The target was a thioesterase from Sphingomonadaceae, with this sequence: MAKPDPALLDPARYPFSCTIETRFSDLDVNMHINHVALAGMVEDGRVRFHQKIGYSDLLVNQSSMVANLQVDFLGEGQYPAAIAVHSAVGEVGRTSHRIINLVTQDGRLIALAQTTIVAVGPDGPSPLPDRFRQAIPQWMLRA

The starting binder was an antibody Fv: VH: QVQLQQWGAGLLKPSETLSLTCGVYGESFSGKAWSWVRQPPGKRLEWIGEIIHIGFTIYHPSLKSRVTISLDMSKNQFSLNLTSVTAADTAVYFCARAPDLVSQYFAPWGQGTLVTVSS VL: DIQMTQSPSFVSASVGDRVTITCRASQGIDKKLAWYQQKPGKAPKLVIYAASKLQSGVPSRFSGSGSGTEFTLTISSLQPEDFATYYCQHYYSSISFGQGTKLEIK

Residues are numbered sequentially along each chain, not by an antibody scheme. Every structure and binding outcome here was predicted by computation, and none was measured.

The site spanned target strands and neighbouring loops. At its charged end, target Arg94 met heavy-chain Glu50 and Gln104, target Arg98 paired with heavy-chain Asp100, and target Glu91 paired with light-chain Lys32. The heavy-chain CDR-H2 loop covered a more hydrophobic patch around target Met65, Ala67, Val118 and Pro125, while light-chain Tyr92 lay against target Arg133 on a helix. This design was the first incumbent, the best so far, on which each candidate was built and against which it was judged.

## Candidate 1: heavy-chain 102

With alanine in place of heavy-chain Val102, the predicted strength of binding shrank sharply. This CDR-H3 valine had rested against target Glu91, Val92 and His97. The mutant could not be placed on the target with confidence, so its contacts were unknown. Alanine lacks valine's branching methyl groups and may have left too little to fill the space. The incumbent stayed.

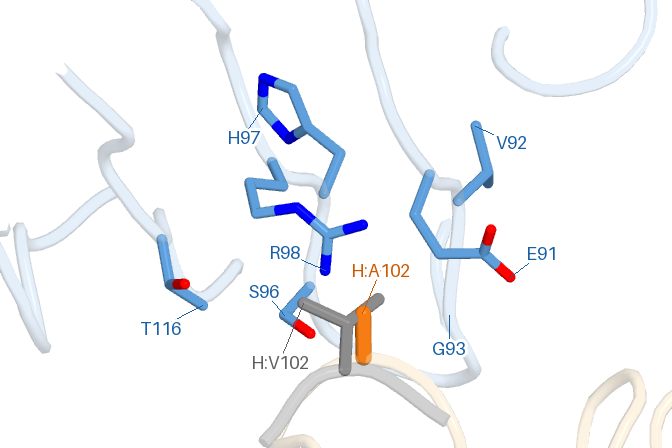
Alanine in place of heavy-chain Val102 near target Glu91, Val92 and His97, with the old side chain gray, the new one orange and target residues blue. Only one of the repeated predictions is pictured each time, with dashes for its possible hydrogen bonds; the text goes by what most predictions agree on, which may be fewer bonds.

## Candidate 2: heavy-chain 31

With leucine in place of heavy-chain Gly31, the modelled hold on the target loosened. Leucine packed against target Asn68, which the CDR-H1 glycine had only grazed, and heavy-chain Lys64 and Leu101 gained polar contacts. However, heavy-chain His53 lost its hydrogen bond to the target Ala67 backbone, and heavy-chain Val102 left target Val92. The added bulk may have nudged the loops out of position, and the mutation was dropped.

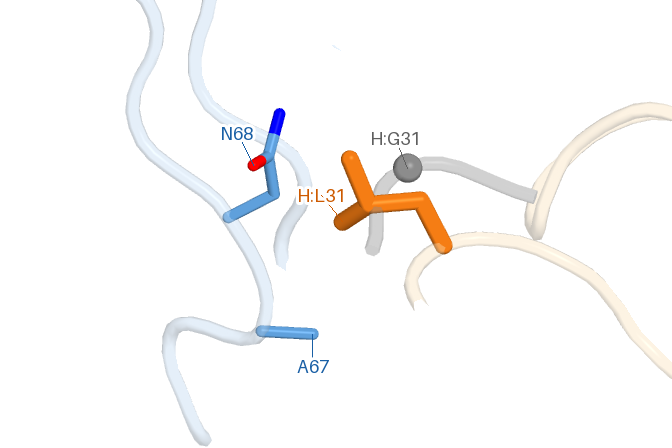
Leucine in place of heavy-chain Gly31, beside target Ala67 and Asn68.

## Candidate 3: heavy-chain 56 and light-chain 92

Tyrosine in place of heavy-chain Phe56, together with arginine in place of light-chain Tyr92, was predicted to compromise binding severely. Phe56 had covered target Met65, Val118, Val120 and Pro125, and Tyr92 had leaned on target Arg133. No reliable arrangement emerged for the mutant complex. A hydroxyl in a hydrophobic patch could be costly, as could a positive charge beside Arg133, but the effects could not be separated. Neither mutation was kept.

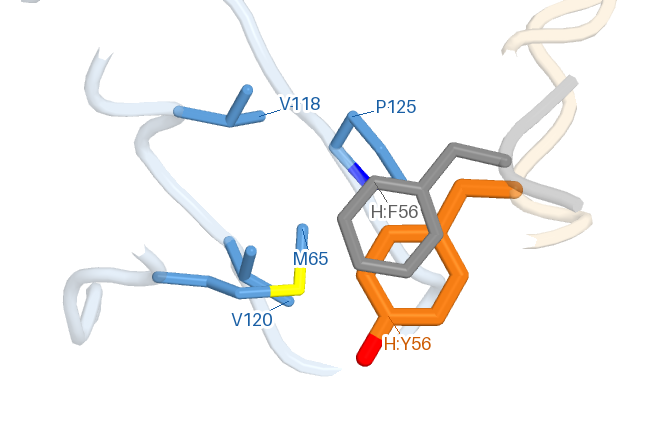
Tyrosine in place of heavy-chain Phe56, with target Met65, Val118, Val120 and Pro125.

## Candidate 4: light-chain 93

For the variant with threonine in place of light-chain Ser93, the computed strength of binding grew. The CDR-L3 serine had only brushed target Arg94 and Arg133, whereas threonine packed against Arg133. Arginine has a hydrocarbon stalk beneath its charged tip, and threonine's extra methyl group plausibly made use of that surface. This candidate became the incumbent.

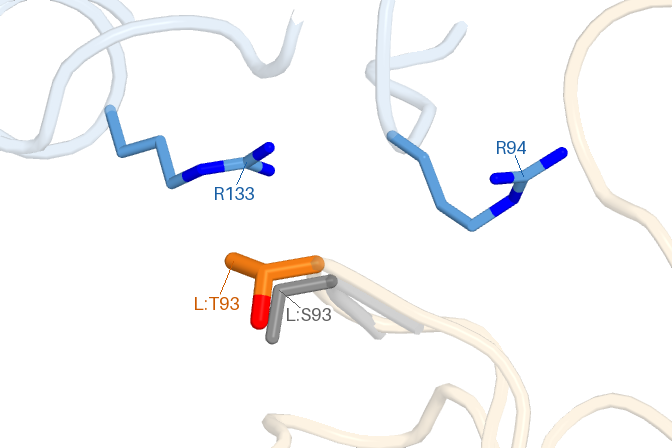
Threonine in place of light-chain Ser93, near target Arg94 and Arg133.

## Candidate 5: heavy-chain 56 and 104

With leucine in place of heavy-chain Phe56 and glutamate in place of heavy-chain Gln104, the predicted hold tightened. Leucine kept target Met65 and Pro125 but gave up Val118 and Val120. Glutamate packed against target Arg94 and turned the glutamine's hydrogen bond into a salt bridge. Elsewhere, heavy-chain Lys64 paired with target Asp123, while heavy-chain Ser103 lost its hydrogen bond to target Glu91.

The charge pairing at Arg94 was an attractive explanation, but neither mutation was tested alone. Both entered the incumbent.

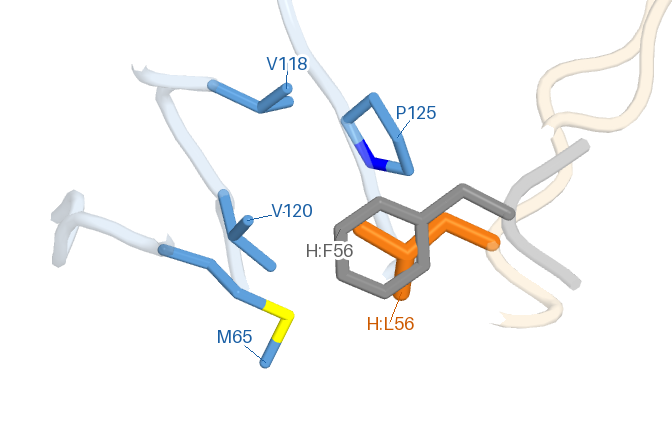
Leucine in place of heavy-chain Phe56, with target Met65, Val118, Val120 and Pro125.

## Candidate 6: light-chain 94

Alanine in place of light-chain Ser94 left predicted binding essentially untouched. Both side chains merely skimmed target Arg94, which suggested that the serine hydroxyl contributed little. The incumbent kept its serine.

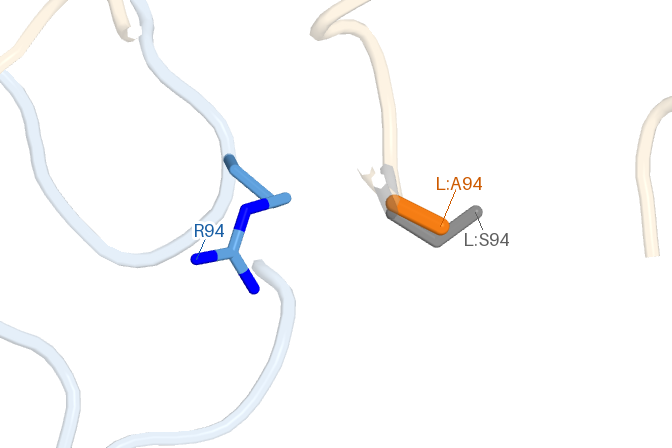
Alanine in place of light-chain Ser94, beside target Arg94.

## Candidate 7: heavy-chain 102

With isoleucine in place of heavy-chain Val102, the expected strength of binding shrank. In the incumbent, valine lay against target Glu91, Ser96, His97 and Arg98. Isoleucine retained these and reached Thr116, and heavy-chain Leu101 gained a backbone hydrogen bond to target Ser96, so the contacts did not explain the decline. Taken with the alanine result, it suggested a space suited to valine's size, and valine stayed.

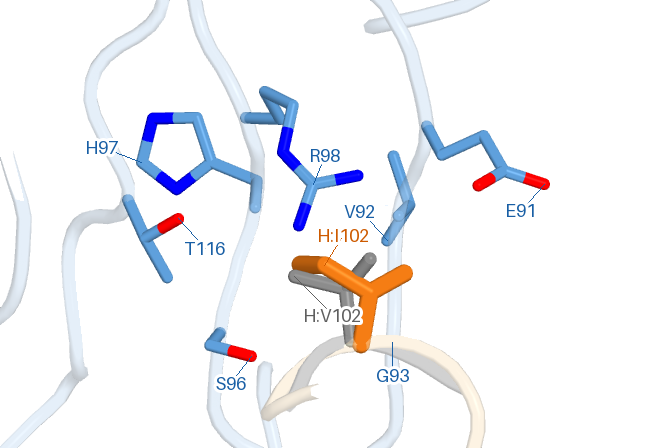
Isoleucine in place of heavy-chain Val102, among target Glu91, Ser96, His97, Arg98 and Thr116.

## Candidate 8: heavy-chain 56 and light-chain 32

With threonine in place of heavy-chain Leu56 and arginine in place of light-chain Lys32, the modelled hold loosened greatly. Threonine, shorter and more polar, kept target Pro125 but lost Met65. Arginine reproduced the lysine's salt bridge to target Glu91 and its hydrogen bond to the target Val92 backbone.

Elsewhere, light-chain Tyr92 came away from target Arg133. Heavy-chain Ser103 regained its hydrogen bond to Glu91, but heavy-chain Asp100 sat close to that same glutamate, pairing like charges. Lost hydrophobic cover and repulsion may both have mattered, and neither mutation could be singled out. Both were discarded.

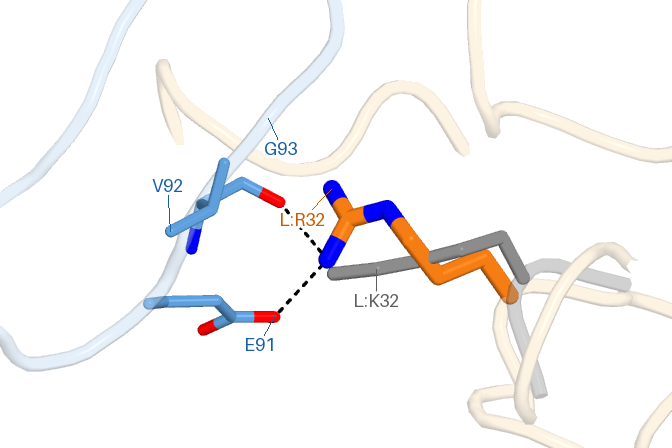
Arginine in place of light-chain Lys32, with target Glu91, Val92 and Gly93.

## Candidate 9: heavy-chain 58

Aspartate in place of heavy-chain Ile58 was predicted to improve binding. By this stage the CDR-H2 isoleucine made only glancing contact with target Arg94, Thr95 and Pro125. Aspartate formed a salt bridge with Arg94 and packed against Pro125. Heavy-chain Leu56 also reached target Val118, and heavy-chain Val102 traded target Ser96 and His97 for Thr116.

The gain probably came from turning an underused hydrophobic side chain into a charge partner for Arg94, alongside heavy-chain Glu50 and Glu104. This candidate became the incumbent.

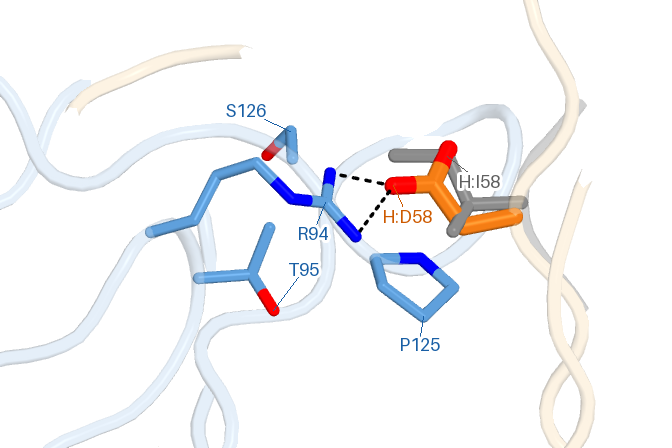
Aspartate in place of heavy-chain Ile58, near target Arg94, Thr95 and Pro125.

## Candidate 10: heavy-chain 103

With glycine in place of heavy-chain Ser103, the computed strength of binding persisted at about the same level. Serine had been only marginally in touch with target Glu91, and glycine made no lasting contact. Neighbouring CDR-H3 contacts shifted a little, but the side chain seemed dispensable. The incumbent stood.

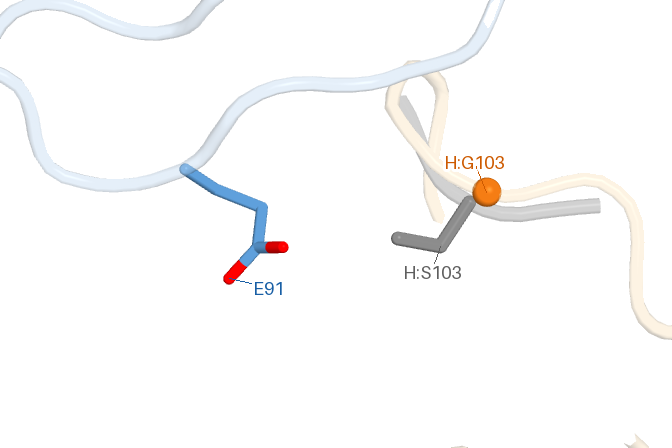
Glycine in place of heavy-chain Ser103, near target Glu91.

## Candidate 11: light-chain 91

With tryptophan in place of light-chain Tyr91, the predicted hold was practically unchanged. Tyrosine had no consistent contact with the target, and even the larger ring only grazed target Arg94. The position probably lay too far back for extra bulk to help, and the mutation was not adopted.

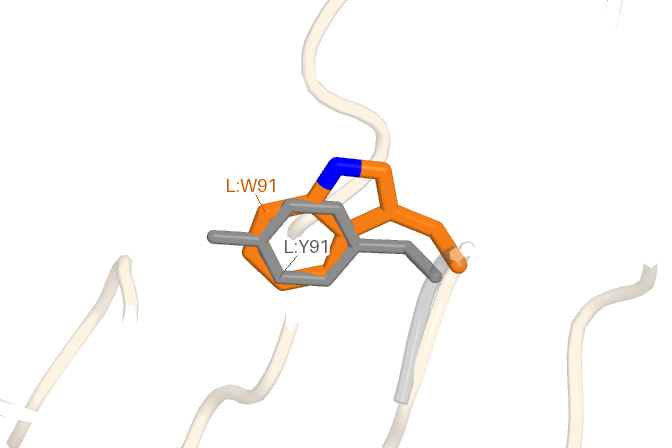
Tryptophan in place of light-chain Tyr91, with no target residue close enough to be drawn.

## Candidate 12: light-chain 92 and 94

Serine in place of light-chain Tyr92, with alanine in place of light-chain Ser94, was expected to compromise binding. Tyrosine's packing against target Arg133 gave way to faint contacts with target Gly93, Arg94 and Arg133, while position 94 still just skimmed Arg94. New heavy-chain contacts, including Trp47 against Arg94, did not compensate.

Because the alanine alone had been neutral in an earlier incumbent, losing the aromatic ring was the likelier cause. Neither mutation was carried forward.

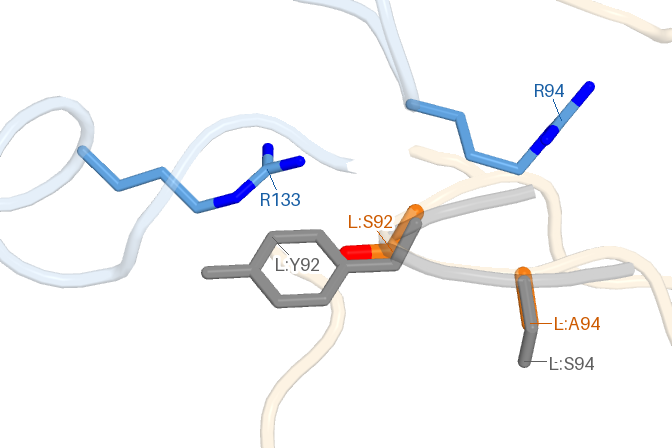
Serine in place of light-chain Tyr92 and alanine in place of light-chain Ser94, near target Arg94 and Arg133.

## Candidate 13: heavy-chain 100

For the variant with serine in place of heavy-chain Asp100, the modelled strength of binding held roughly steady. The salt bridge to target Arg98 dwindled to a light touch, while heavy-chain Leu101 gained a backbone hydrogen bond to target Ser96. That bond may have compensated, or the bridge may have been worth little, since charges must shed water to pair. The incumbent kept aspartate.

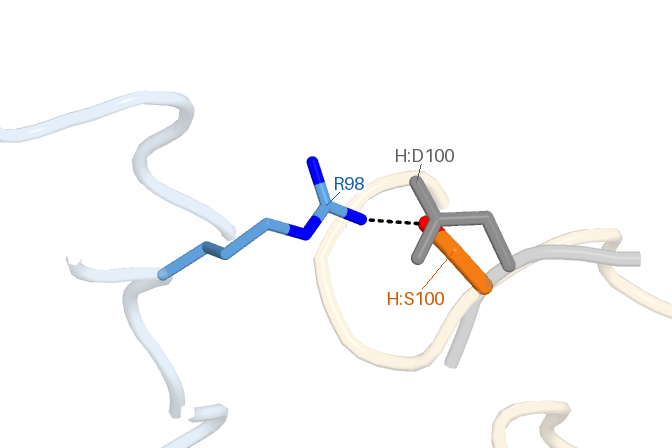
Serine in place of heavy-chain Asp100, beside target Arg98.

## Candidate 14: heavy-chain 54

With leucine in place of heavy-chain Ile54, the predicted hold stayed about the same. Leucine kept target Ala67 and added Met65, but heavy-chain Leu56 lost target Val118. The two isomers seemed to cover the patch comparably, and the incumbent remained.

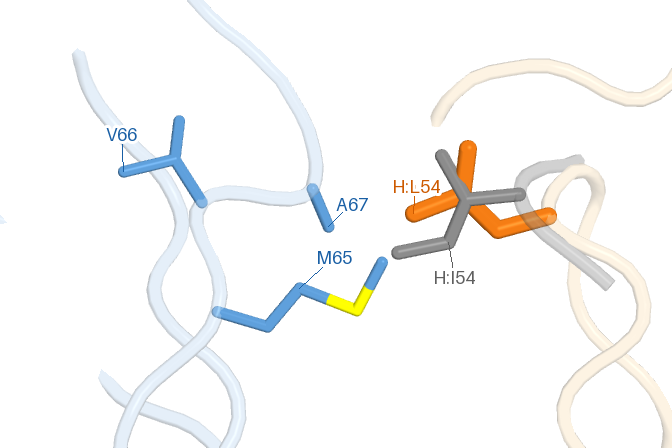
Leucine in place of heavy-chain Ile54, with target Met65, Val66 and Ala67.

## The final design

The overall best was candidate 9: VH: QVQLQQWGAGLLKPSETLSLTCGVYGESFSGKAWSWVRQPPGKRLEWIGEIIHIGLTDYHPSLKSRVTISLDMSKNQFSLNLTSVTAADTAVYFCARAPDLVSEYFAPWGQGTLVTVSS VL: DIQMTQSPSFVSASVGDRVTITCRASQGIDKKLAWYQQKPGKAPKLVIYAASKLQSGVPSRFSGSGSGTEFTLTISSLQPEDFATYYCQHYYTSISFGQGTKLEIK

It carried light-chain Thr93 and heavy-chain Leu56, Asp58 and Glu104. Its interface was modelled with confidence, and it was predicted to bind far better than the starting design.

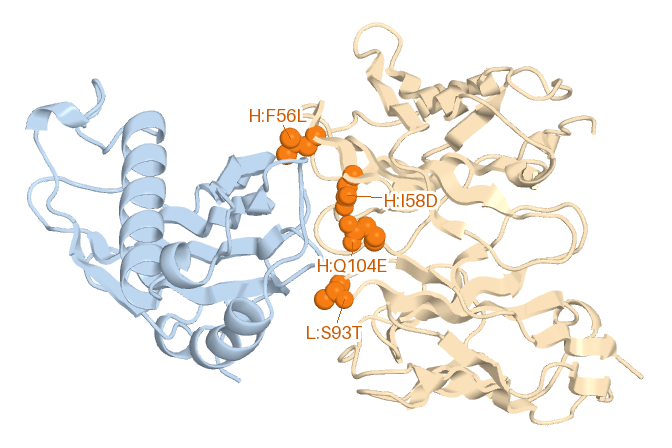
The whole final complex, with the target pale blue, the binder pale orange and the side chains that differ from the start as orange spheres.

## What this target wants

The predictions favored acidic side chains around target Arg94, supplied by heavy-chain Glu50, Asp58 and Glu104, with light-chain Ile95 packed alongside. At target Arg133 they favored the ring of light-chain Tyr92 and the small branched side chain of light-chain Thr93. Light-chain Lys32 remained the partner of target Glu91, whereas the salt bridge from heavy-chain Asp100 to target Arg98 appeared replaceable.

The patch around target Met65, Ala67, Val118 and Pro125 appeared to suit hydrophobic residues at heavy-chain 54 and 56, although position 56 was never varied alone. Heavy-chain 102 favored valine over both a smaller and a larger side chain.

The models argued against leucine at heavy-chain 31 and, less certainly because the mutations came in pairs, against hydroxyl-bearing residues at heavy-chain 56 or losing the ring at light-chain 92. The mutations tried at heavy-chain 103 and light-chain 91 and 94, on the fringe of the interface, offered little predicted gain.